The target was the ribonuclease E inhibitor RraB from Sphingomonas: MADNDWQQQVLMNEAVFSALTSNGEDLSDGRHVIHYFYDGDVNGLKEVLGNDGYVVSSTQASPGVIAEIFAVTDRNWSESEMKKMCDLANRFGAEYDGWEASMVRQGKQD

The starting binder was a nanobody, numbered sequentially along its chain: EVQLVESGGGLVQAGGSLRLSCVASGINDGYGSQAWYRQPPGNERDWVATIRNKHTDYADSVKGRFTVSRDNAKNTLYLQMNSLEPEDTATYYCWDFLFNIWGQGTLVTVSS

This is the structural model for those sequences.
Amino acid sequence: MADNDWQQQVLMNEAVFSALTSNGEDLSDGRHVIHYFYDGDVNGLKEVLGNDGYVVSSTQASPGVIAEIFAVTDRNWSESEMKKMCDLANRFGAEYDGWEASMVRQGKQD
Amino acid sequence: EVQLVESGGGLVQAGGSLRLSCVASGINDGYGSQAWYRQPPGNERDWVATIRNKHTDYADSVKGRFTVSRDNAKNTLYLQMNSLEPEDTATYYCWDFLFNIWGQGTLVTVSS
Repeated sequence: MADNDWQQQVLMNEAVFSALTSNGEDLSDGRHVIHYFYDGDVNGLKEVLGNDGYVVSSTQASPGVIAEIFAVTDRNWSESEMKKMCDLANRFGAEYDGWEASMVRQGKQD
Repeated sequence: EVQLVESGGGLVQAGGSLRLSCVASGINDGYGSQAWYRQPPGNERDWVATIRNKHTDYADSVKGRFTVSRDNAKNTLYLQMNSLEPEDTATYYCWDFLFNIWGQGTLVTVSS
């Protein structure tokens, strides 16, 4: 059931990086990151992630966890982050459903 | 510069249906959260629905009547609105987390 493959997630990171850089973002900027987990031991996940500096909350429709953090989202960070998230998801029987990051330059113009 | 453009709004009788579209001009490769919000006349902007990958979520007031979907090939977010009620009258906005921007909105008016 919950068998998260961090190497597969690292491959998926390229879509996020492509979207950021194609729209003129600099990966060396810090930005808002959201991680998504579904099913599993929601309370266990929230506790560990919260202790690790993430702002955690529950998903609304399906059982799950949202974990938020500001990070410099370069490729080294993303590889270690995917290992961490997949390991946590596997530990708590959850599906890690990836992450997203926001642009910062467009938002500042608002 | 990335823009979101909503369309499909208009006047419809109560009980009717409309499908809203939101086209993004930027590249997101289908990754990330997109949402619909609405602002009824004289009121605050309220969340309506969110989609990310295959996961969807809805405000209680629209569950069972509205469906959010995305066509990644067309870079388009949709909101199918069925069984419309006068209370659904609002300007509907799409929002994209990656781009951190809002569209200009499309007006939906539901007459009784």

Every structure and binding outcome here was predicted by computation, and none was measured.

The first mutant combined Tyr31Asn and Arg52Gln, and the predicted verdict was strongly destabilizing for binding. It could not be placed reliably on the target. In CDR1, Tyr31 had rested on the target's helical Val16, while in CDR2, Arg52 had lain against target Tyr36 and formed a salt bridge with Asp97. Losing either the ring or the charge could have been responsible.

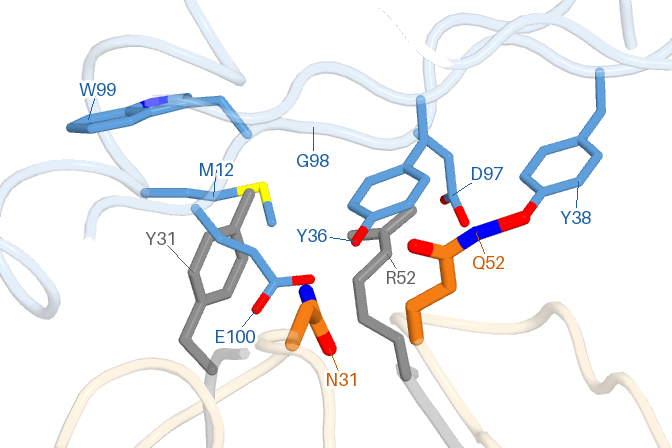
Arg52Gln and Tyr31Asn, with old side chains gray, new ones orange, and target residues including Tyr36 and Asp97 blue. Only one of the repeated predictions is pictured each time, with dashes for its possible hydrogen bonds; the text goes by what most predictions agree on, which may be fewer bonds.

The His55Arg mutant, in CDR2, was predicted to bind more tightly than the starting design. Histidine had touched target Tyr38 and hydrogen-bonded to Asp97. Arginine kept the tyrosine contact and formed salt bridges with Glu95 and Asp97, suggesting that a long, positive side chain suited this acidic strand. This mutant became the incumbent, the design to build on.

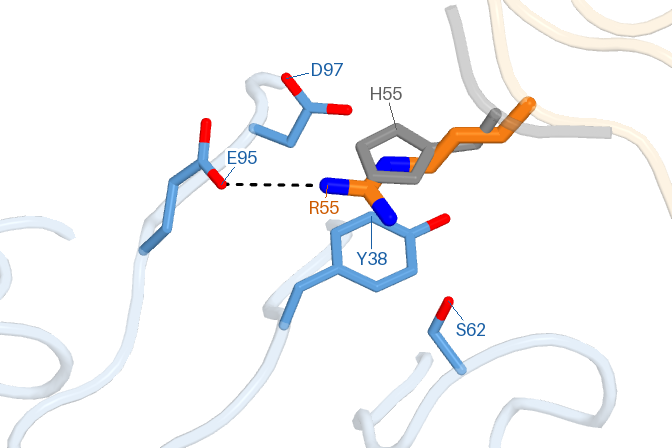
His55Arg with target Tyr38, Glu95 and Asp97.

Introduced into the incumbent, Ser33Thr, Arg52Ala and Leu98Asn produced a large loss in predicted binding. No dependable complex emerged. Ser33 had hydrogen-bonded to target Tyr36 and Glu100, and Leu98 in CDR3 had leaned on target Leu20. Alanine could not replace Arg52's salt bridge, but the blame could not be divided.

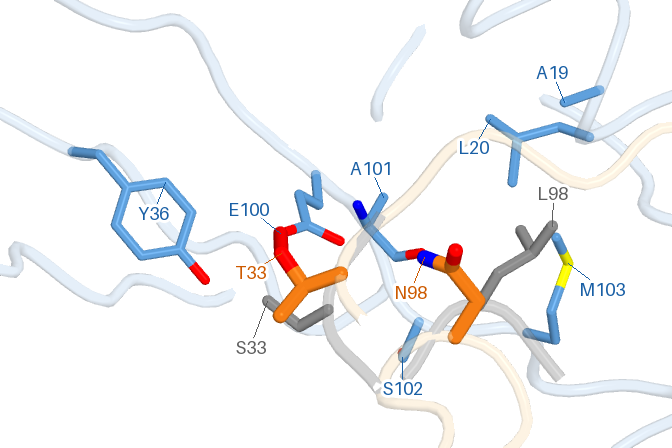
Leu98Asn and Ser33Thr with target Leu20, Tyr36, Glu100 and Met103.

Gly32Phe, Asn53Lys and Asp57Glu together were flagged for a predicted affinity gain. The binder shifted on the target. Where glycine had only grazed target Glu100, phenylalanine covered Val16, Ala19 and Leu20, a greasy helical patch suited to a ring. Asparagine had skimmed target Asp97, whereas lysine reached Met12 and the Trp99 backbone. Asp57 had rested on target Gln60 and Ala61, and the longer glutamate hydrogen-bonded to Tyr38 and the loop backbone from Gln60 to Ser62. All three were carried forward, their individual contributions unresolved.

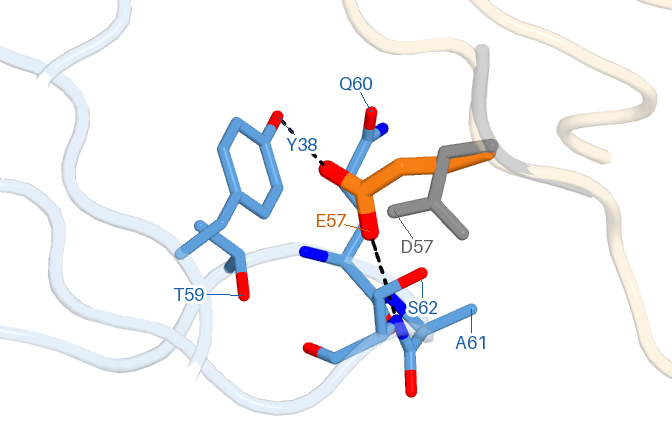
Asp57Glu with target Tyr38 and Thr59 to Ser62, the old binder laid onto the new pose.

With Tyr31Ile, Phe32Ile and Ser33His applied, binding was expected to go down sharply. The mutant found no convincing position. The two rings had covered the target from Met12 to Leu20, and Ser33 had hydrogen-bonded to target Glu100. Shrinking both rings while enlarging the serine plausibly spoiled the fit of CDR1.

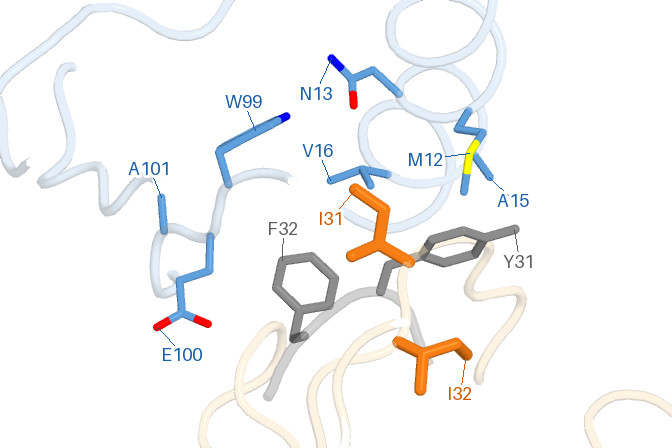
Tyr31Ile and Phe32Ile with target Met12, Ala15 and Val16.

The binder with Lys54Arg, in CDR2, was a weaker predicted hit than the incumbent. Lysine had formed a salt bridge with target Glu95, and arginine kept it while adding Asp97 and the Tyr96 backbone. However, binder Tyr31 lost target Met12, and binder Lys53 lost its bond to Trp99. The local gain may have cost the neighbours their fit.

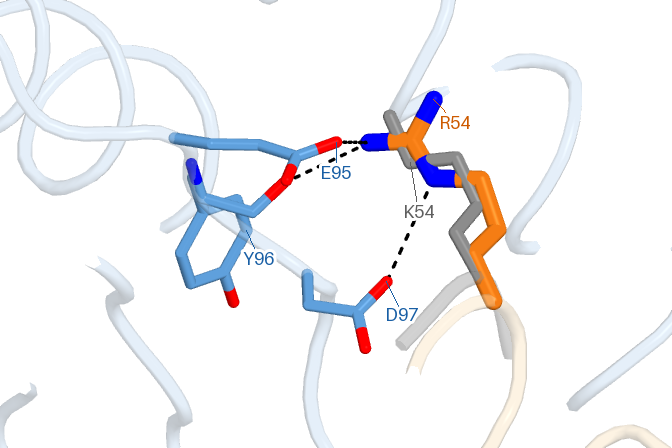
Lys54Arg with target Glu95, Tyr96 and Asp97.

For Lys53Tyr, the computed verdict was destabilizing for binding. Tyrosine still touched target Met12 but lacked lysine's hydrogen bond to the Trp99 backbone. Next door, Arg52 traded its hydrogen bonds with target Tyr36 and Tyr38 for Asp97. The rigid ring seemed to disturb a network that the flexible lysine had accommodated.

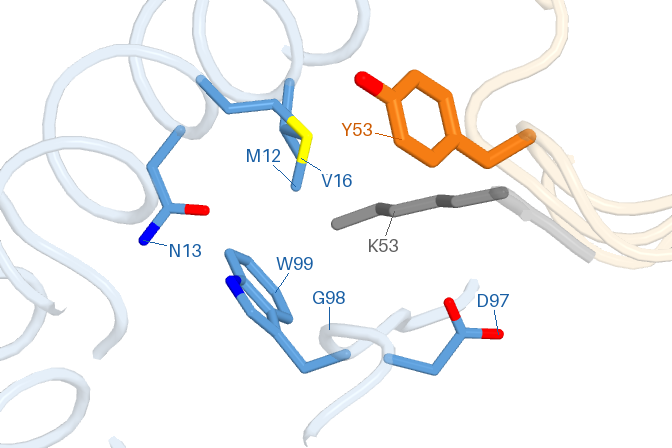
Lys53Tyr with target Met12, Asp97 and Trp99.

The mutant carrying Arg52Leu, Lys53Tyr and Phe99Trp was predicted to bind far less tightly than the incumbent. Its placement was unreliable. Arg52 had hydrogen-bonded to target Tyr36, Tyr38 and Gln60 and paired with Glu100, none of which a leucine side chain could do. Yet Lys53Tyr had already fared poorly alone, and tryptophan added bulk where Phe99 had met target Asn23 and Met103.

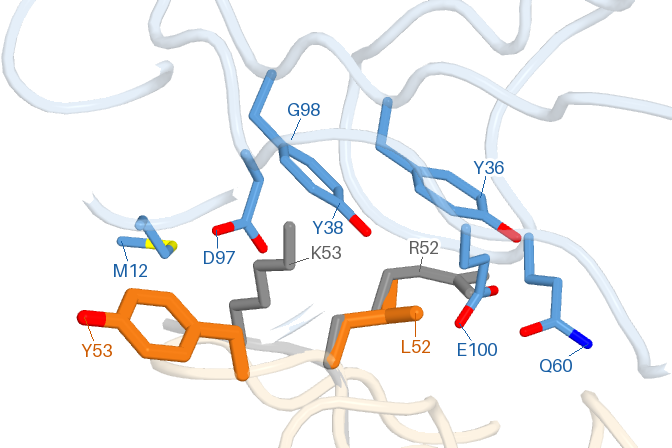
Arg52Leu and Lys53Tyr with target Met12, Tyr36, Tyr38 and Glu100, the mutant laid onto the earlier pose.

Introduced together, Tyr31Leu and Leu98Val produced a loss in modelled binding. Leu31 retained target Ala15 and Val16 but lost Met12. Val98 touched target Glu100 and Met103, without the earlier backbone pairing to Met103. Binder Phe32 and Phe97 also let go of target Leu20 and Ile34, respectively, so looser hydrophobic packing was a possible cause.

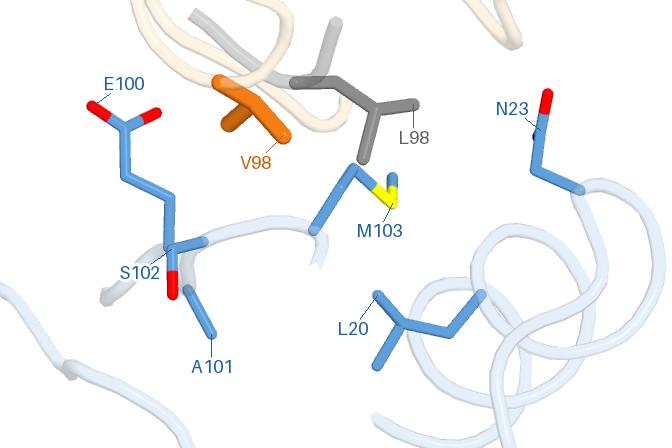
Leu98Val with target Leu20, Glu100 and Met103.

Phe32Ile, Glu57Leu and Phe97Leu were flagged for a large predicted affinity loss. The binder moved, and Ile32 touched target Glu100 instead of the helix. Leu57 met target Tyr38 and Ile66 but made none of glutamate's hydrogen bonds. In CDR3, Leu97 kept target Ile34 and Glu100 while losing Ala101 and Ser102. Several anchors had apparently weakened at once.

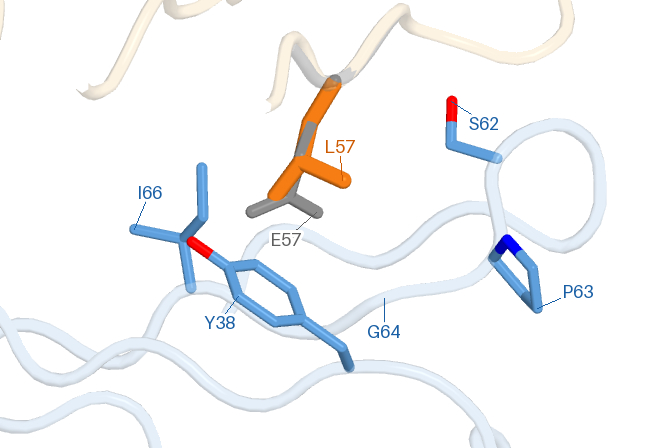
Glu57Leu with target Tyr38, Ser62 and Ile66, the old binder laid onto the new pose.

With Lys54Tyr applied, binding was expected to go down. The ring settled against target Met12 and Asp97, giving up lysine's salt bridge to Glu95 and its backbone bond to Asp97. Since arginine had also fallen short here, both the charge and the slender shape of lysine probably mattered.

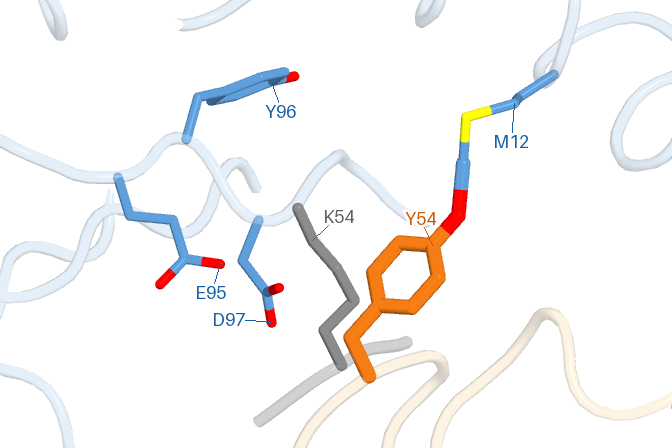
Lys54Tyr with target Met12, Glu95 and Asp97.

The binder with Tyr31Arg was a much weaker predicted hit. Tyrosine had spanned target Met12, Ala15 and Val16, but arginine touched only Ala15, and binder Phe32 slipped off Leu20. A charged group was likely a poor match for this nonpolar surface.

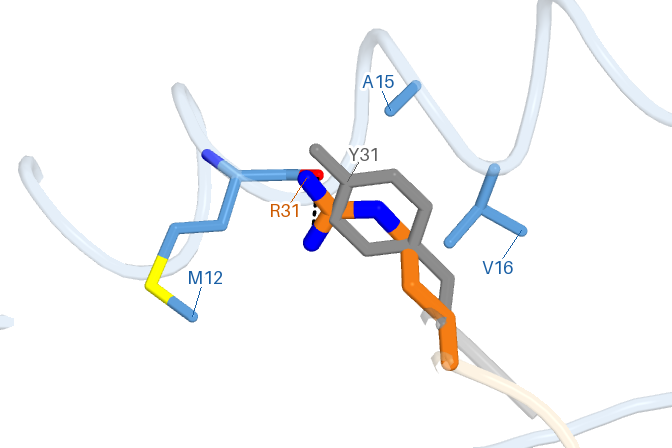
Tyr31Arg with target Met12, Ala15 and Val16.

For Ser33Asn with Phe97Leu, the computed verdict was strongly destabilizing for binding. No trustworthy arrangement was found. Ser33 had held target Glu100, and Phe97 had spread across target Ile34 and Glu100 to Ser102. Crowding at the first position or reduced coverage at the second could have explained it.

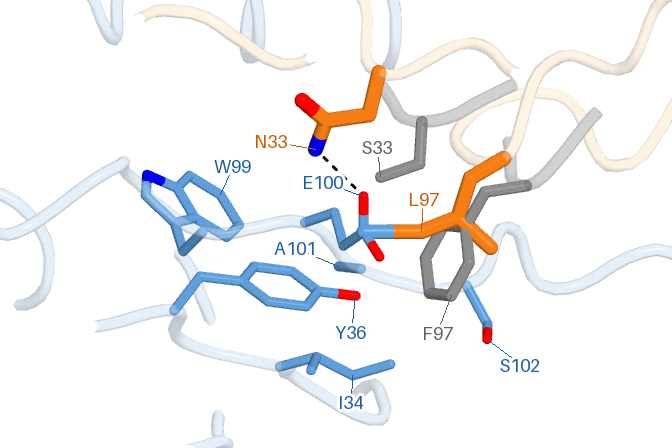
Phe97Leu and Ser33Asn with target Ile34, Glu100, Ala101 and Ser102.

The mutant with Tyr31Val, Lys54Tyr and Phe97Asn was predicted to bind far less tightly than the incumbent. Of tyrosine's partners on the target, Val31 kept only Val16. Tyr54 again lacked the salt bridge to target Glu95, and Asn97 replaced broad ring packing with a hydrogen bond to target Glu100. Only Lys54Tyr had been shown to be unfavorable alone.

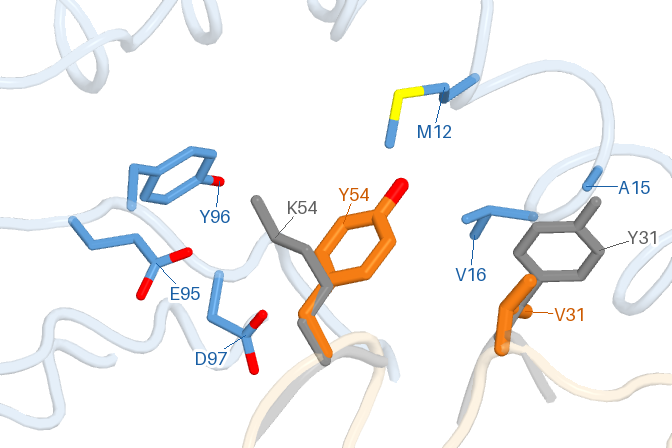
Lys54Tyr and Tyr31Val with target Met12, Val16, Glu95 and Asp97.

Introduced into the incumbent, Phe97Tyr produced essentially no net change in predicted binding. The ring kept its packing and added hydrogen bonds to target His32, while binder Tyr31 and Phe32 lost some of their helix contacts. Gains and losses perhaps cancelled, and Phe97 was retained.

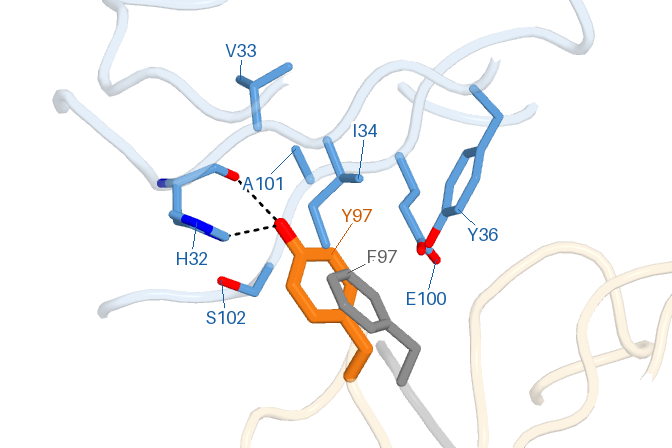
Phe97Tyr with target His32, Ile34 and Glu100.

Tyr31Val with Gln34Met, both in CDR1, was flagged for a predicted affinity gain. Valine gave up target Met12 but kept Ala15 and Val16, so a small hydrophobic group seemed sufficient. Neither glutamine nor methionine at binder position 34 touched the target steadily. Elsewhere, binder Glu57 gained target Thr59, while Leu98 lost its backbone pairing with Met103. These contacts did not clearly explain the improvement, and both substitutions entered the incumbent.

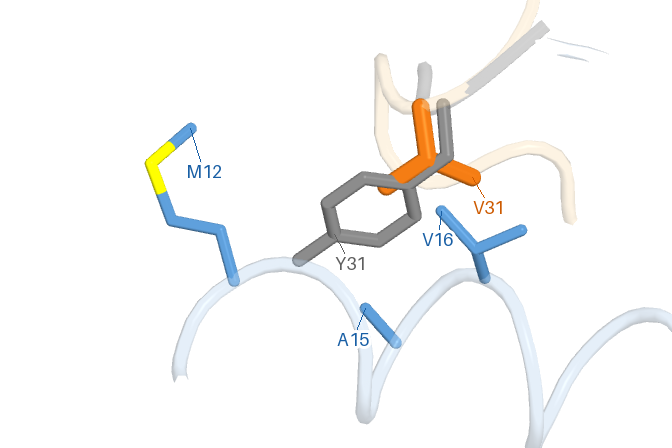
Tyr31Val with target Met12, Ala15 and Val16.

With Glu57Trp applied, binding was expected to go down sharply. Tryptophan lay against target Tyr36 and Ser62, and glutamate's hydrogen bonds to Tyr38 and the loop backbone vanished. The binder shifted, with Val31 losing target Ala15 and Val16. As with leucine here, nonpolar bulk seemed unable to replace an acceptor for the backbone's NH groups.

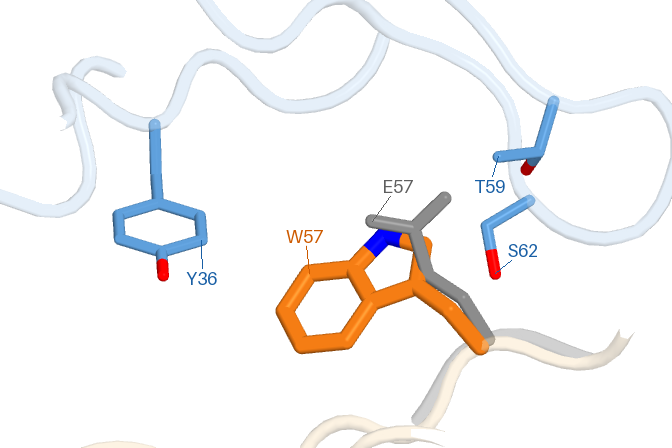
Glu57Trp with target Tyr36, Thr59 and Ser62, the old binder laid onto the new pose.

The best design overall carried Tyr31Val, Gly32Phe, Gln34Met, Asn53Lys, His55Arg and Asp57Glu. It had a confidently modelled interface and was predicted to bind far better than the start.

Its sequence was: EVQLVESGGGLVQAGGSLRLSCVASGINDGVFSMAWYRQPPGNERDWVATIRKKRTEYADSVKGRFTVSRDNAKNTLYLQMNSLEPEDTATYYCWDFLFNIWGQGTLVTVSS

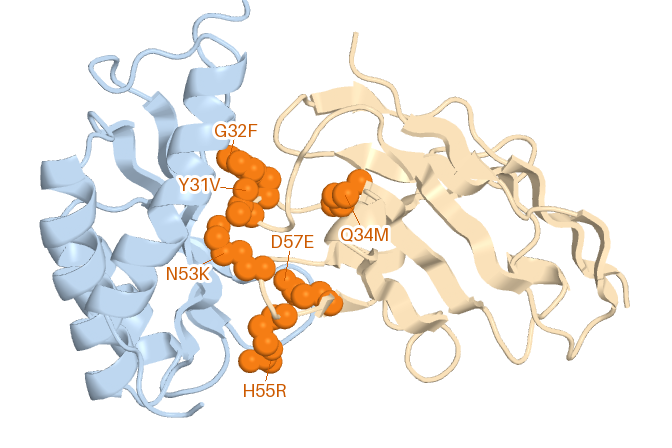
The final complex, with the target pale blue, the binder pale orange and side chains that differ from the start as orange spheres.

Against the target's helix, the predictions favored hydrophobic cover: binder Phe32 over Val16, Ala19 and Leu20, with valine sufficing at position 31, at least alongside Met34. In CDR3, they favored an aromatic ring at position 97 over target Ile34 and Ala101, with Leu98 and Phe99 against Met103.

Along the target's acidic strand, they favored positive CDR2 side chains: Arg52 between Tyr36, Tyr38 and Glu100, Lys53 at the Trp99 backbone, Lys54 at Glu95, and Arg55 at Asp39 and Glu95. Small, polar Ser33 held target Glu100, and Glu57 gripped the backbone from Gln60 to Ser62.

The predictions argued against arginine at binder position 31, tyrosine at 53 or 54, arginine at 54, and tryptophan at 57. Replacing Ser33, Arg52 or Phe32, or removing the ring at 97, also looked risky, though these were tested only in combinations. They favored polar bonds that left neighbouring contacts intact over a bulkier side chain that gained locally at their expense.